Biochemist: Which surface of the target does this nanobody cover?

Structural biologist: A largely helical patch, with adjoining strand and loop residues, on the bacterial sulfurtransferase-like protein YedF. These structures and every change in binding are computed, with no measurement to confirm them.

Biochemist: The target sequence is MEKEKQSVVNITSDKMGRGDDDLGGILMQSFVNTLIKLDPIPSKIIFYNSAVTLCIESSPVVDSLKELENKGVELLICGTCADFFDIKDKIGAGTISNMYTILETLNSADRVITP

The starting nanobody is QVQLQESGGGLVQAGGSLRLSCAASERTSNFYAVGWFRQGPGKEREFAAAISIFTGRTYYADSVKGRFTISRDNDKNTVYLQMNSLKPDDTAVYYCAASFDLEDLTDPEGYPSVYWGQGTQVTVSS

Predicted complex (target, then binder):
């Protein structure tokens, strides 16, 4: 019996792509908002570096991230990154994780999408 | 290779103070966090304190809050643990620990990226 394939989204910045930062911010909002509509929906989303700032209560995408959580998507936030950006007490969606769990998640994924 | 060397341990009477130092080779500026663990007689090694080298933020176990203070040198090669109001229950081998990931130091065990010192004995007599 073939196991169900696991897609993981690896968000490495608060901006999608390199180039114009204002456009990159708009694209990241579009990416997260559109992600809710995928079928199959990814099983996990990883946030590290500046991407952790997407997960704070004041983020323009926090409601979409909460919706993804409500649909069963696990949101993993780099704890070192959250400490660096001083946002541990401001998390609105997702759970603080560590580098080992993040690497284990990436290593065991059937597909990794990096925007 | 990274080497961590503790110093400052010894014998002290209850109510006294000690200051532990942890010096690292050239690579301490590359670690994200440095901290202290301790292992008392017949006990498991436990977290005591940590400091983020980059940000200066500090973290403490409940058992030492208000009595212990972790700090860093401006040159960033030395981390200190100031231990005040010492109790016999603080008797332990104190280990310096360093990691590239803060969560490795705040979770009590087992992550492969923690670098350990050899330990320094602290004995608190009544």

Numbering runs sequentially along each chain. What does G110→F + P112→Y do to the interaction?

Structural biologist: It is predicted to tighten it, making this the current lead. Neither original CDR3 residue holds a steady contact, whereas F110 lies against target S97 and N98, and Y112 against target Y100. The rings probably cover surface that glycine and proline leave bare. Binder D104 also gains a hydrogen bond to N98.

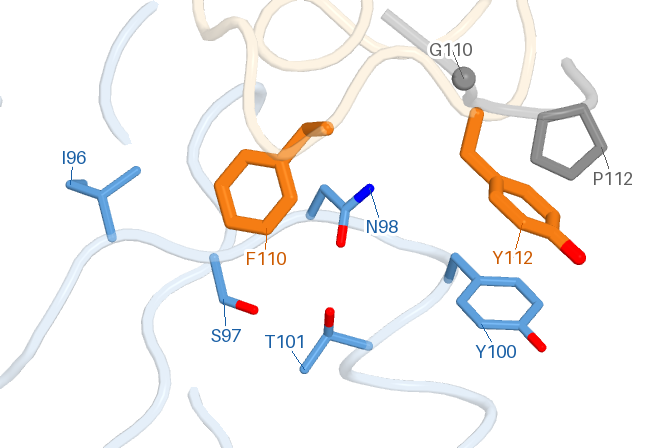
G110→F + P112→Y near target S97, N98 and Y100, with old side chains gray, new ones orange and target residues blue. Dashes in these pictures mark polar contacts in a single prediction; the text goes by what most predictions agree on, which may be fewer bonds.

Biochemist: Would Y59→H + Y112→K improve on the current lead?

Structural biologist: No, it is a predicted setback. In CDR2, Y59 hydrogen-bonds to target D83, which the shorter histidine only grazes. K112 gives up the packing on target Y100. Either loss could be responsible.

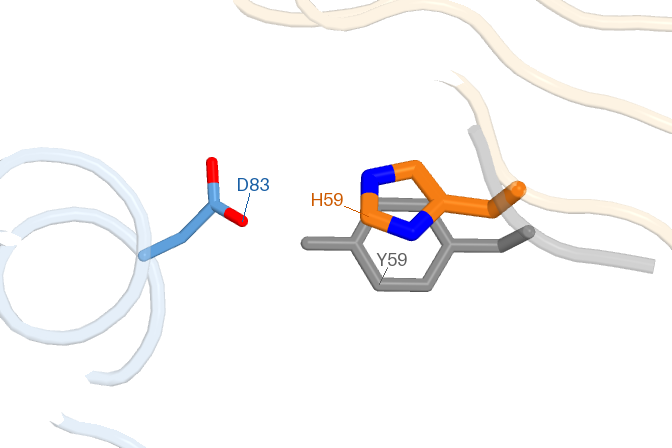
Y59→H beside target D83.

Biochemist: True or false: the R57→D + L102→R variant and the current lead should bind about equally.

Structural biologist: False; the variant is predicted to bind far worse. R57 forms salt bridges with target D83 and D86, so aspartate would likely be repelled. L102 rests against D83, and its backbone hydrogen-bonds to target T80. The variant has no reliable pose, so its contacts are unknown.

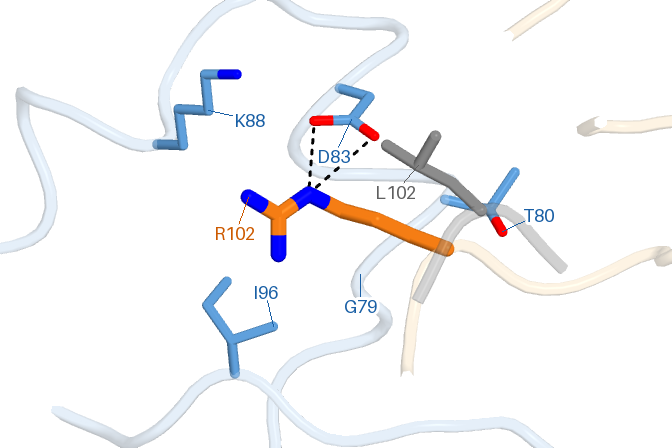
L102→R with target T80, D83 and K88.

Biochemist: Could Y59→H + L102→Q weaken the interaction?

Structural biologist: Yes, the predicted weakening is large, and again the pose is uncertain. H59 did less harm alongside K112, which suggests that polar glutamine is a poor substitute for leucine against target D83.

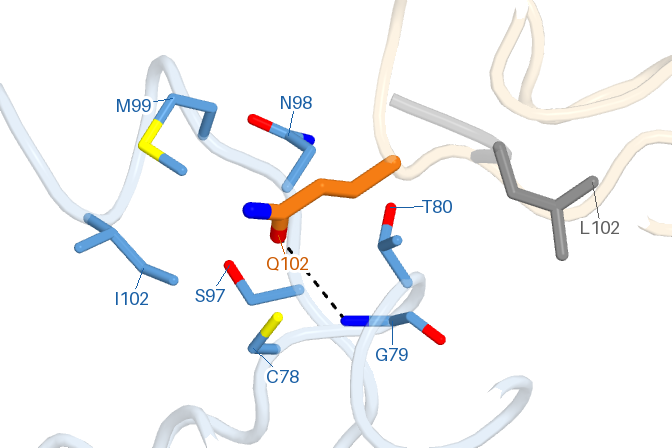
L102→Q near target G79, T80 and M99.

Biochemist: What does Y32→S + Y59→R do?

Structural biologist: It loosens the modelled interaction greatly, leaving no trustworthy pose. Both tyrosines hydrogen-bond to target D83, and Y32, in CDR1, also packs against target T80 and bonds to the backbone of F84. Serine probably cannot span that distance.

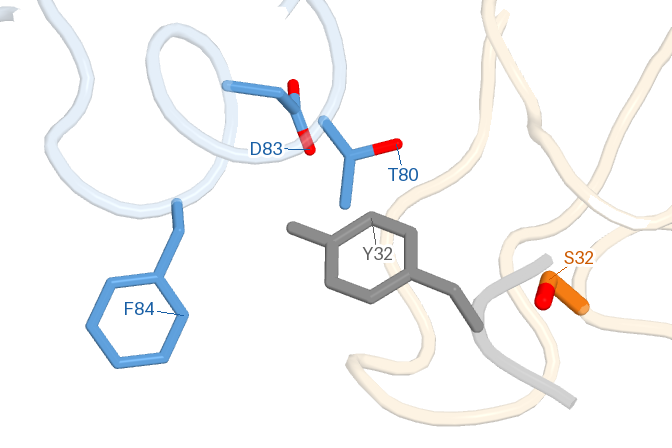
Y32→S with target T80, D83 and F84.

Biochemist: Would switching to F54→H + Y111→R be an improvement?

Structural biologist: Yes, a predicted improvement, and it becomes the current lead. F54 only brushes target F84, while H54, Y111 and R111 make no lasting contact. Binder Y32 regains packing on F84, but the contacts explain little here.

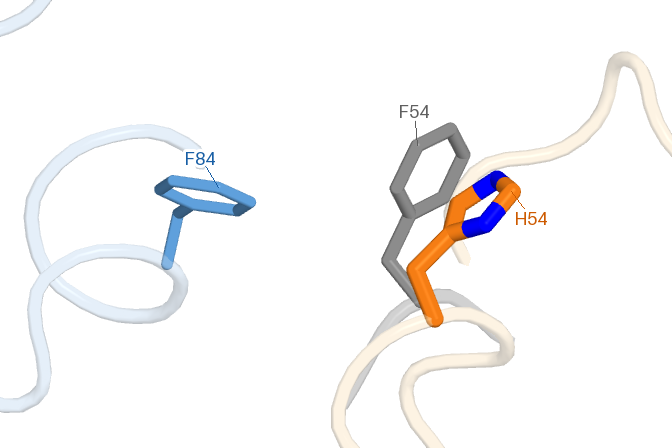
F54→H beside target F84.

Biochemist: Suppose I claim that Y32→W + S52→G should bind about as well as the current lead.

Structural biologist: False; predicted binding is much worse. Tryptophan still hydrogen-bonds to target D83, but loses tyrosine's packing on it and the bond to the target's F84 backbone. Glycine removes the S52 hydroxyl that also bonds to D83. That carboxylate seems to favor precisely placed donors.

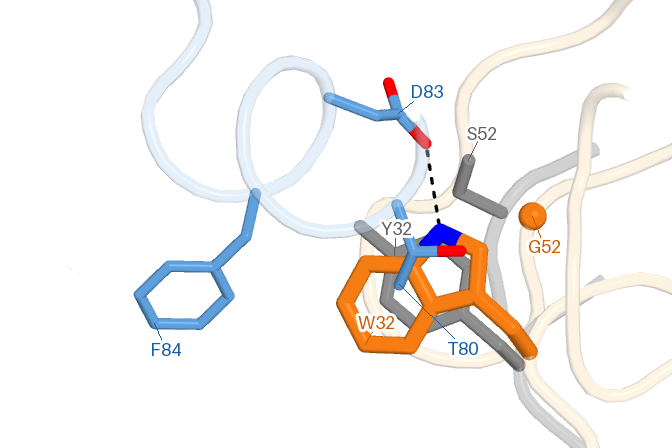
Y32→W + S52→G with target T80, D83 and F84.

Biochemist: Could T55→R + T106→V weaken binding?

Structural biologist: Unlikely; it is expected to strengthen it, and this is now the current lead. R55 packs against target F84 as threonine does, and its longer reach plausibly allows the added hydrogen bond to that residue's backbone. V106 just skims target K88, which T106 does not steadily touch. The gain comes even though binder R57 trades its bonds to target D83 for packing.

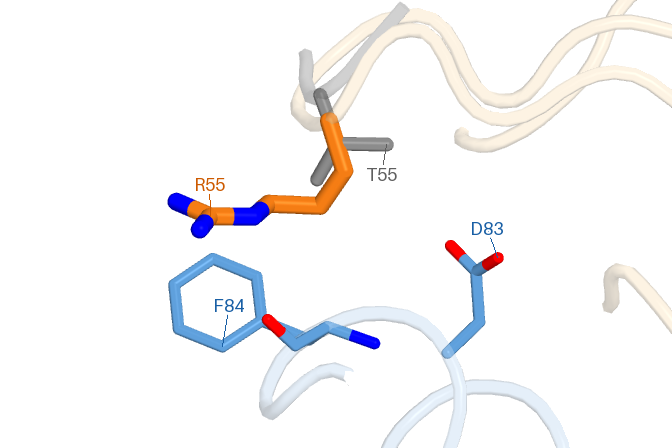
T55→R with target D83 and F84.

Biochemist: Tell me what Y59→A + F110→L does.

Structural biologist: It loosens the predicted interaction. L110 keeps the packing on target S97 and N98 and adds a backbone hydrogen bond to N98. Alanine cannot hydrogen-bond to target D83 as Y59 does, which seems the likelier cost, although binder R57 recovers its salt bridge there.

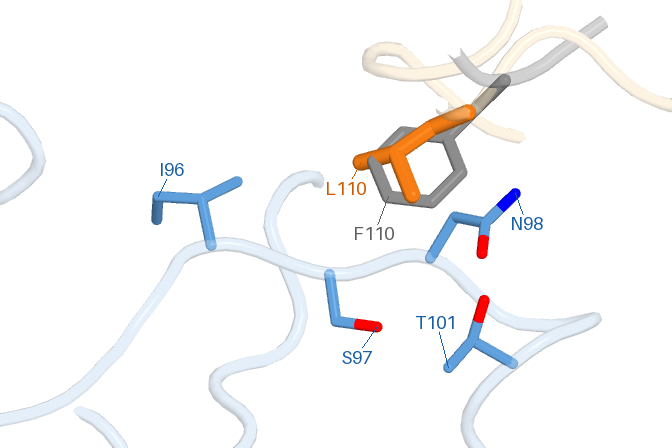
F110→L near target I96, S97 and N98.

Biochemist: Would we do better with R57→K + D104→Q?

Structural biologist: No, the prediction is a large setback. Lysine preserves the salt bridge to target D86 but not the packing on D83. Q104 loses aspartate's hydrogen bond to target N98, and binder F110 slips off target S97. Keeping the positive charge at 57 is not enough here.

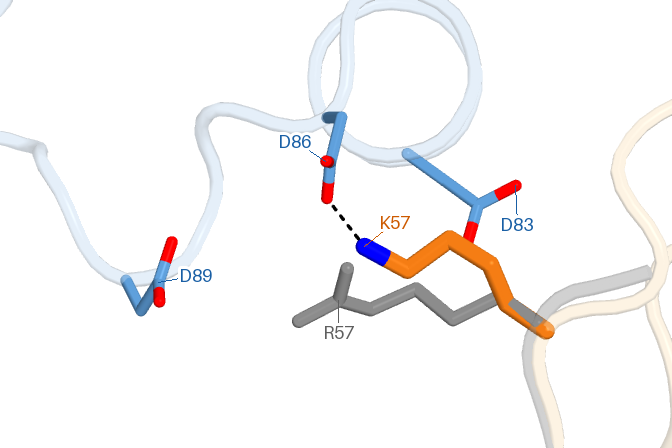
R57→K with target D83, D86 and D89.

Biochemist: True or false: D101→N + L102→A should leave binding about the same.

Structural biologist: False; computed binding is far worse. A102 retains leucine's contacts with target T80 and D83. N101, however, loses aspartate's hydrogen bonds to T80 and the target's M99 backbone. Binder E103 turns toward T80, abandoning target I96 and its salt bridge with K88. Asparagine is a weaker hydrogen-bond acceptor, which may unsettle the loop.

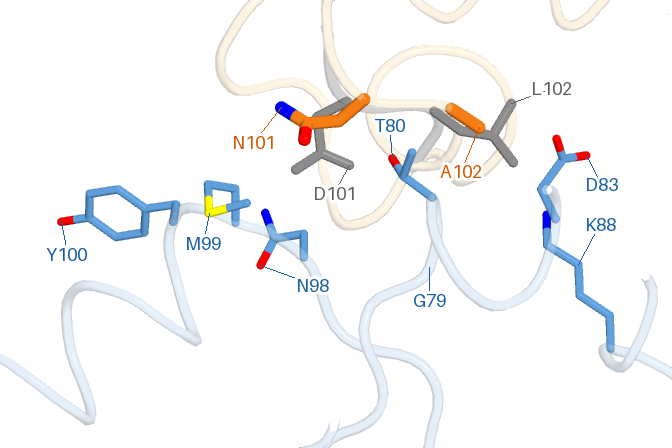
D101→N + L102→A with target T80, D83, K88 and M99.

Biochemist: Could R55→V + R57→S + D101→E + Y112→F weaken the interaction?

Structural biologist: Unlikely; it is predicted to stay similar, so the current lead stands. V55 keeps the packing on target F84 without the hydrogen bond. S57 exchanges the salt bridge to target D86 for a hydrogen bond to D83. E101 lets go of target T80 but still bonds to the M99 backbone, and F112 still lies against target Y100. Gains and losses may cancel.

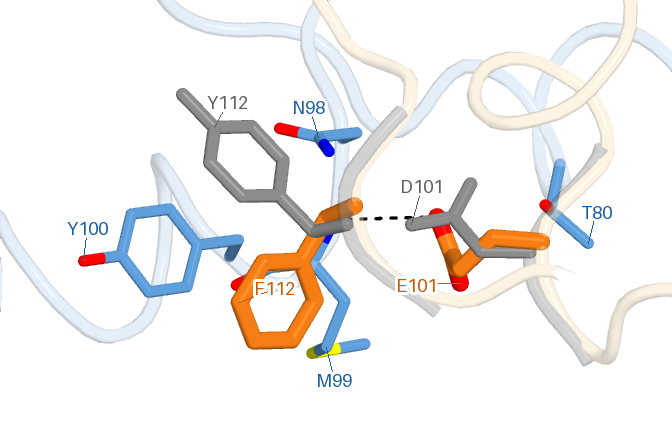
D101→E + Y112→F with target T80, M99 and Y100.

Biochemist: What comes of Y59→R + F100→L + D101→E + D104→N?

Structural biologist: A much looser predicted interaction. R59 loses the hydrogen bond to target D83 and puts positive charge near target K88, while N104 drops the bond to target N98. These are the likelier causes, since E101 behaves as in the previous variant and L100, like F100, hardly reaches target T80.

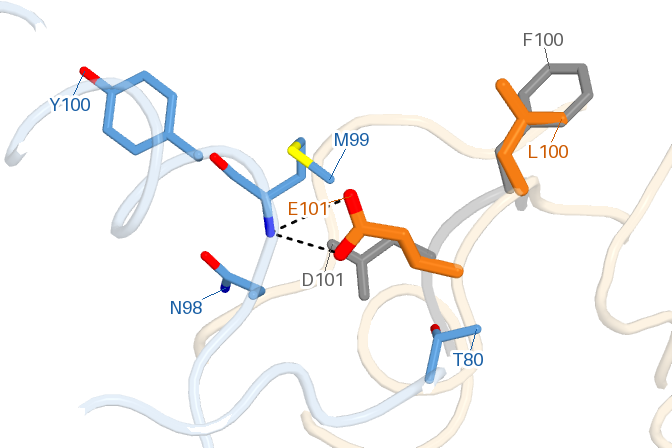
F100→L + D101→E near target T80, N98 and M99.

Biochemist: Would S52→A + D101→N be a step forward?

Structural biologist: No, it is a major predicted setback. Alanine lacks the hydroxyl that bonds to target D83. N101 again loses its hydrogen bonds to target T80 and M99, and binder E103 again leaves target K88. The repeat implicates asparagine, though it never appears alone.

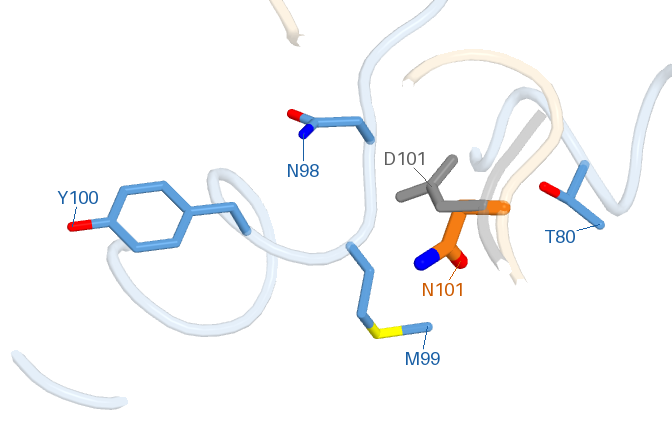
D101→N with target T80, N98 and M99.

Biochemist: True or false: F100→H + L105→I + D107→N + Y112→H should bind about as well as the current lead.

Structural biologist: False; it is predicted to bind better and takes over as the current lead. H112 keeps a ring against target Y100 and adds a hydrogen bond to N98. Position 100 still only grazes target T80, and 105 and 107 make no steady contact before or after. Binder R57 regains its salt bridge to target D83, while D101 loses its bond to T80. No single edit can take the credit.

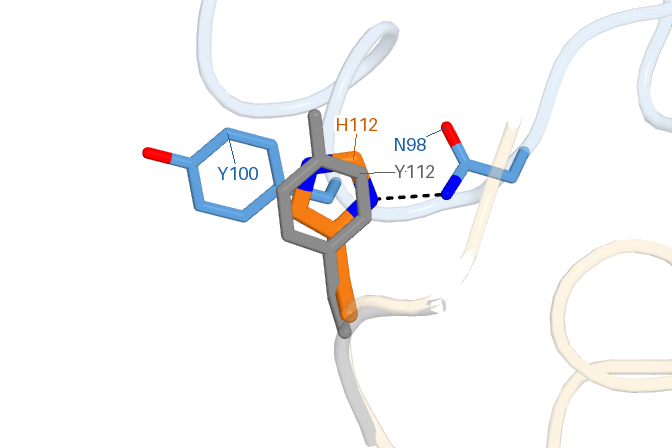
Y112→H with target N98 and Y100.

Biochemist: Which design is best overall?

Structural biologist: That last variant, which has a confidently modelled interface and is predicted to bind far better than the start. Its sequence is QVQLQESGGGLVQAGGSLRLSCAASERTSNFYAVGWFRQGPGKEREFAAAISIHRGRTYYADSVKGRFTISRDNDKNTVYLQMNSLKPDDTAVYYCAASHDLEDIVNPEFRHSVYWGQGTQVTVSS

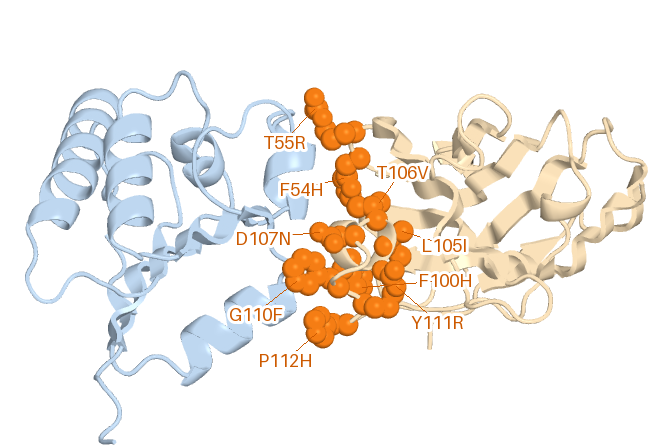
The final complex, with the target pale blue, the binder pale orange and side chains that differ from the start as orange spheres.

Biochemist: So what does this target want from a binder?

Structural biologist: The predictions favor surrounding target D83 with hydroxyls from binder Y32, S52 and Y59. Arginine suits 55, by target F84, and 57, by the acidic D83 and D86, though valine and serine are tolerated together in one variant. In CDR3, they favor a carboxylate at 101 for the target's M99 backbone, leucine at 102, E103 facing target K88, and D104 bonding to target N98. Position 110 suits a hydrophobic side chain over target S97 and N98, and 112 a ring against target Y100.

Because the edits come in groups, the warnings are inferences: avoid replacing those hydroxyl-bearing residues, turning the acids at 101 or 104 into amides, placing an acid at 57, or making 102 polar or charged.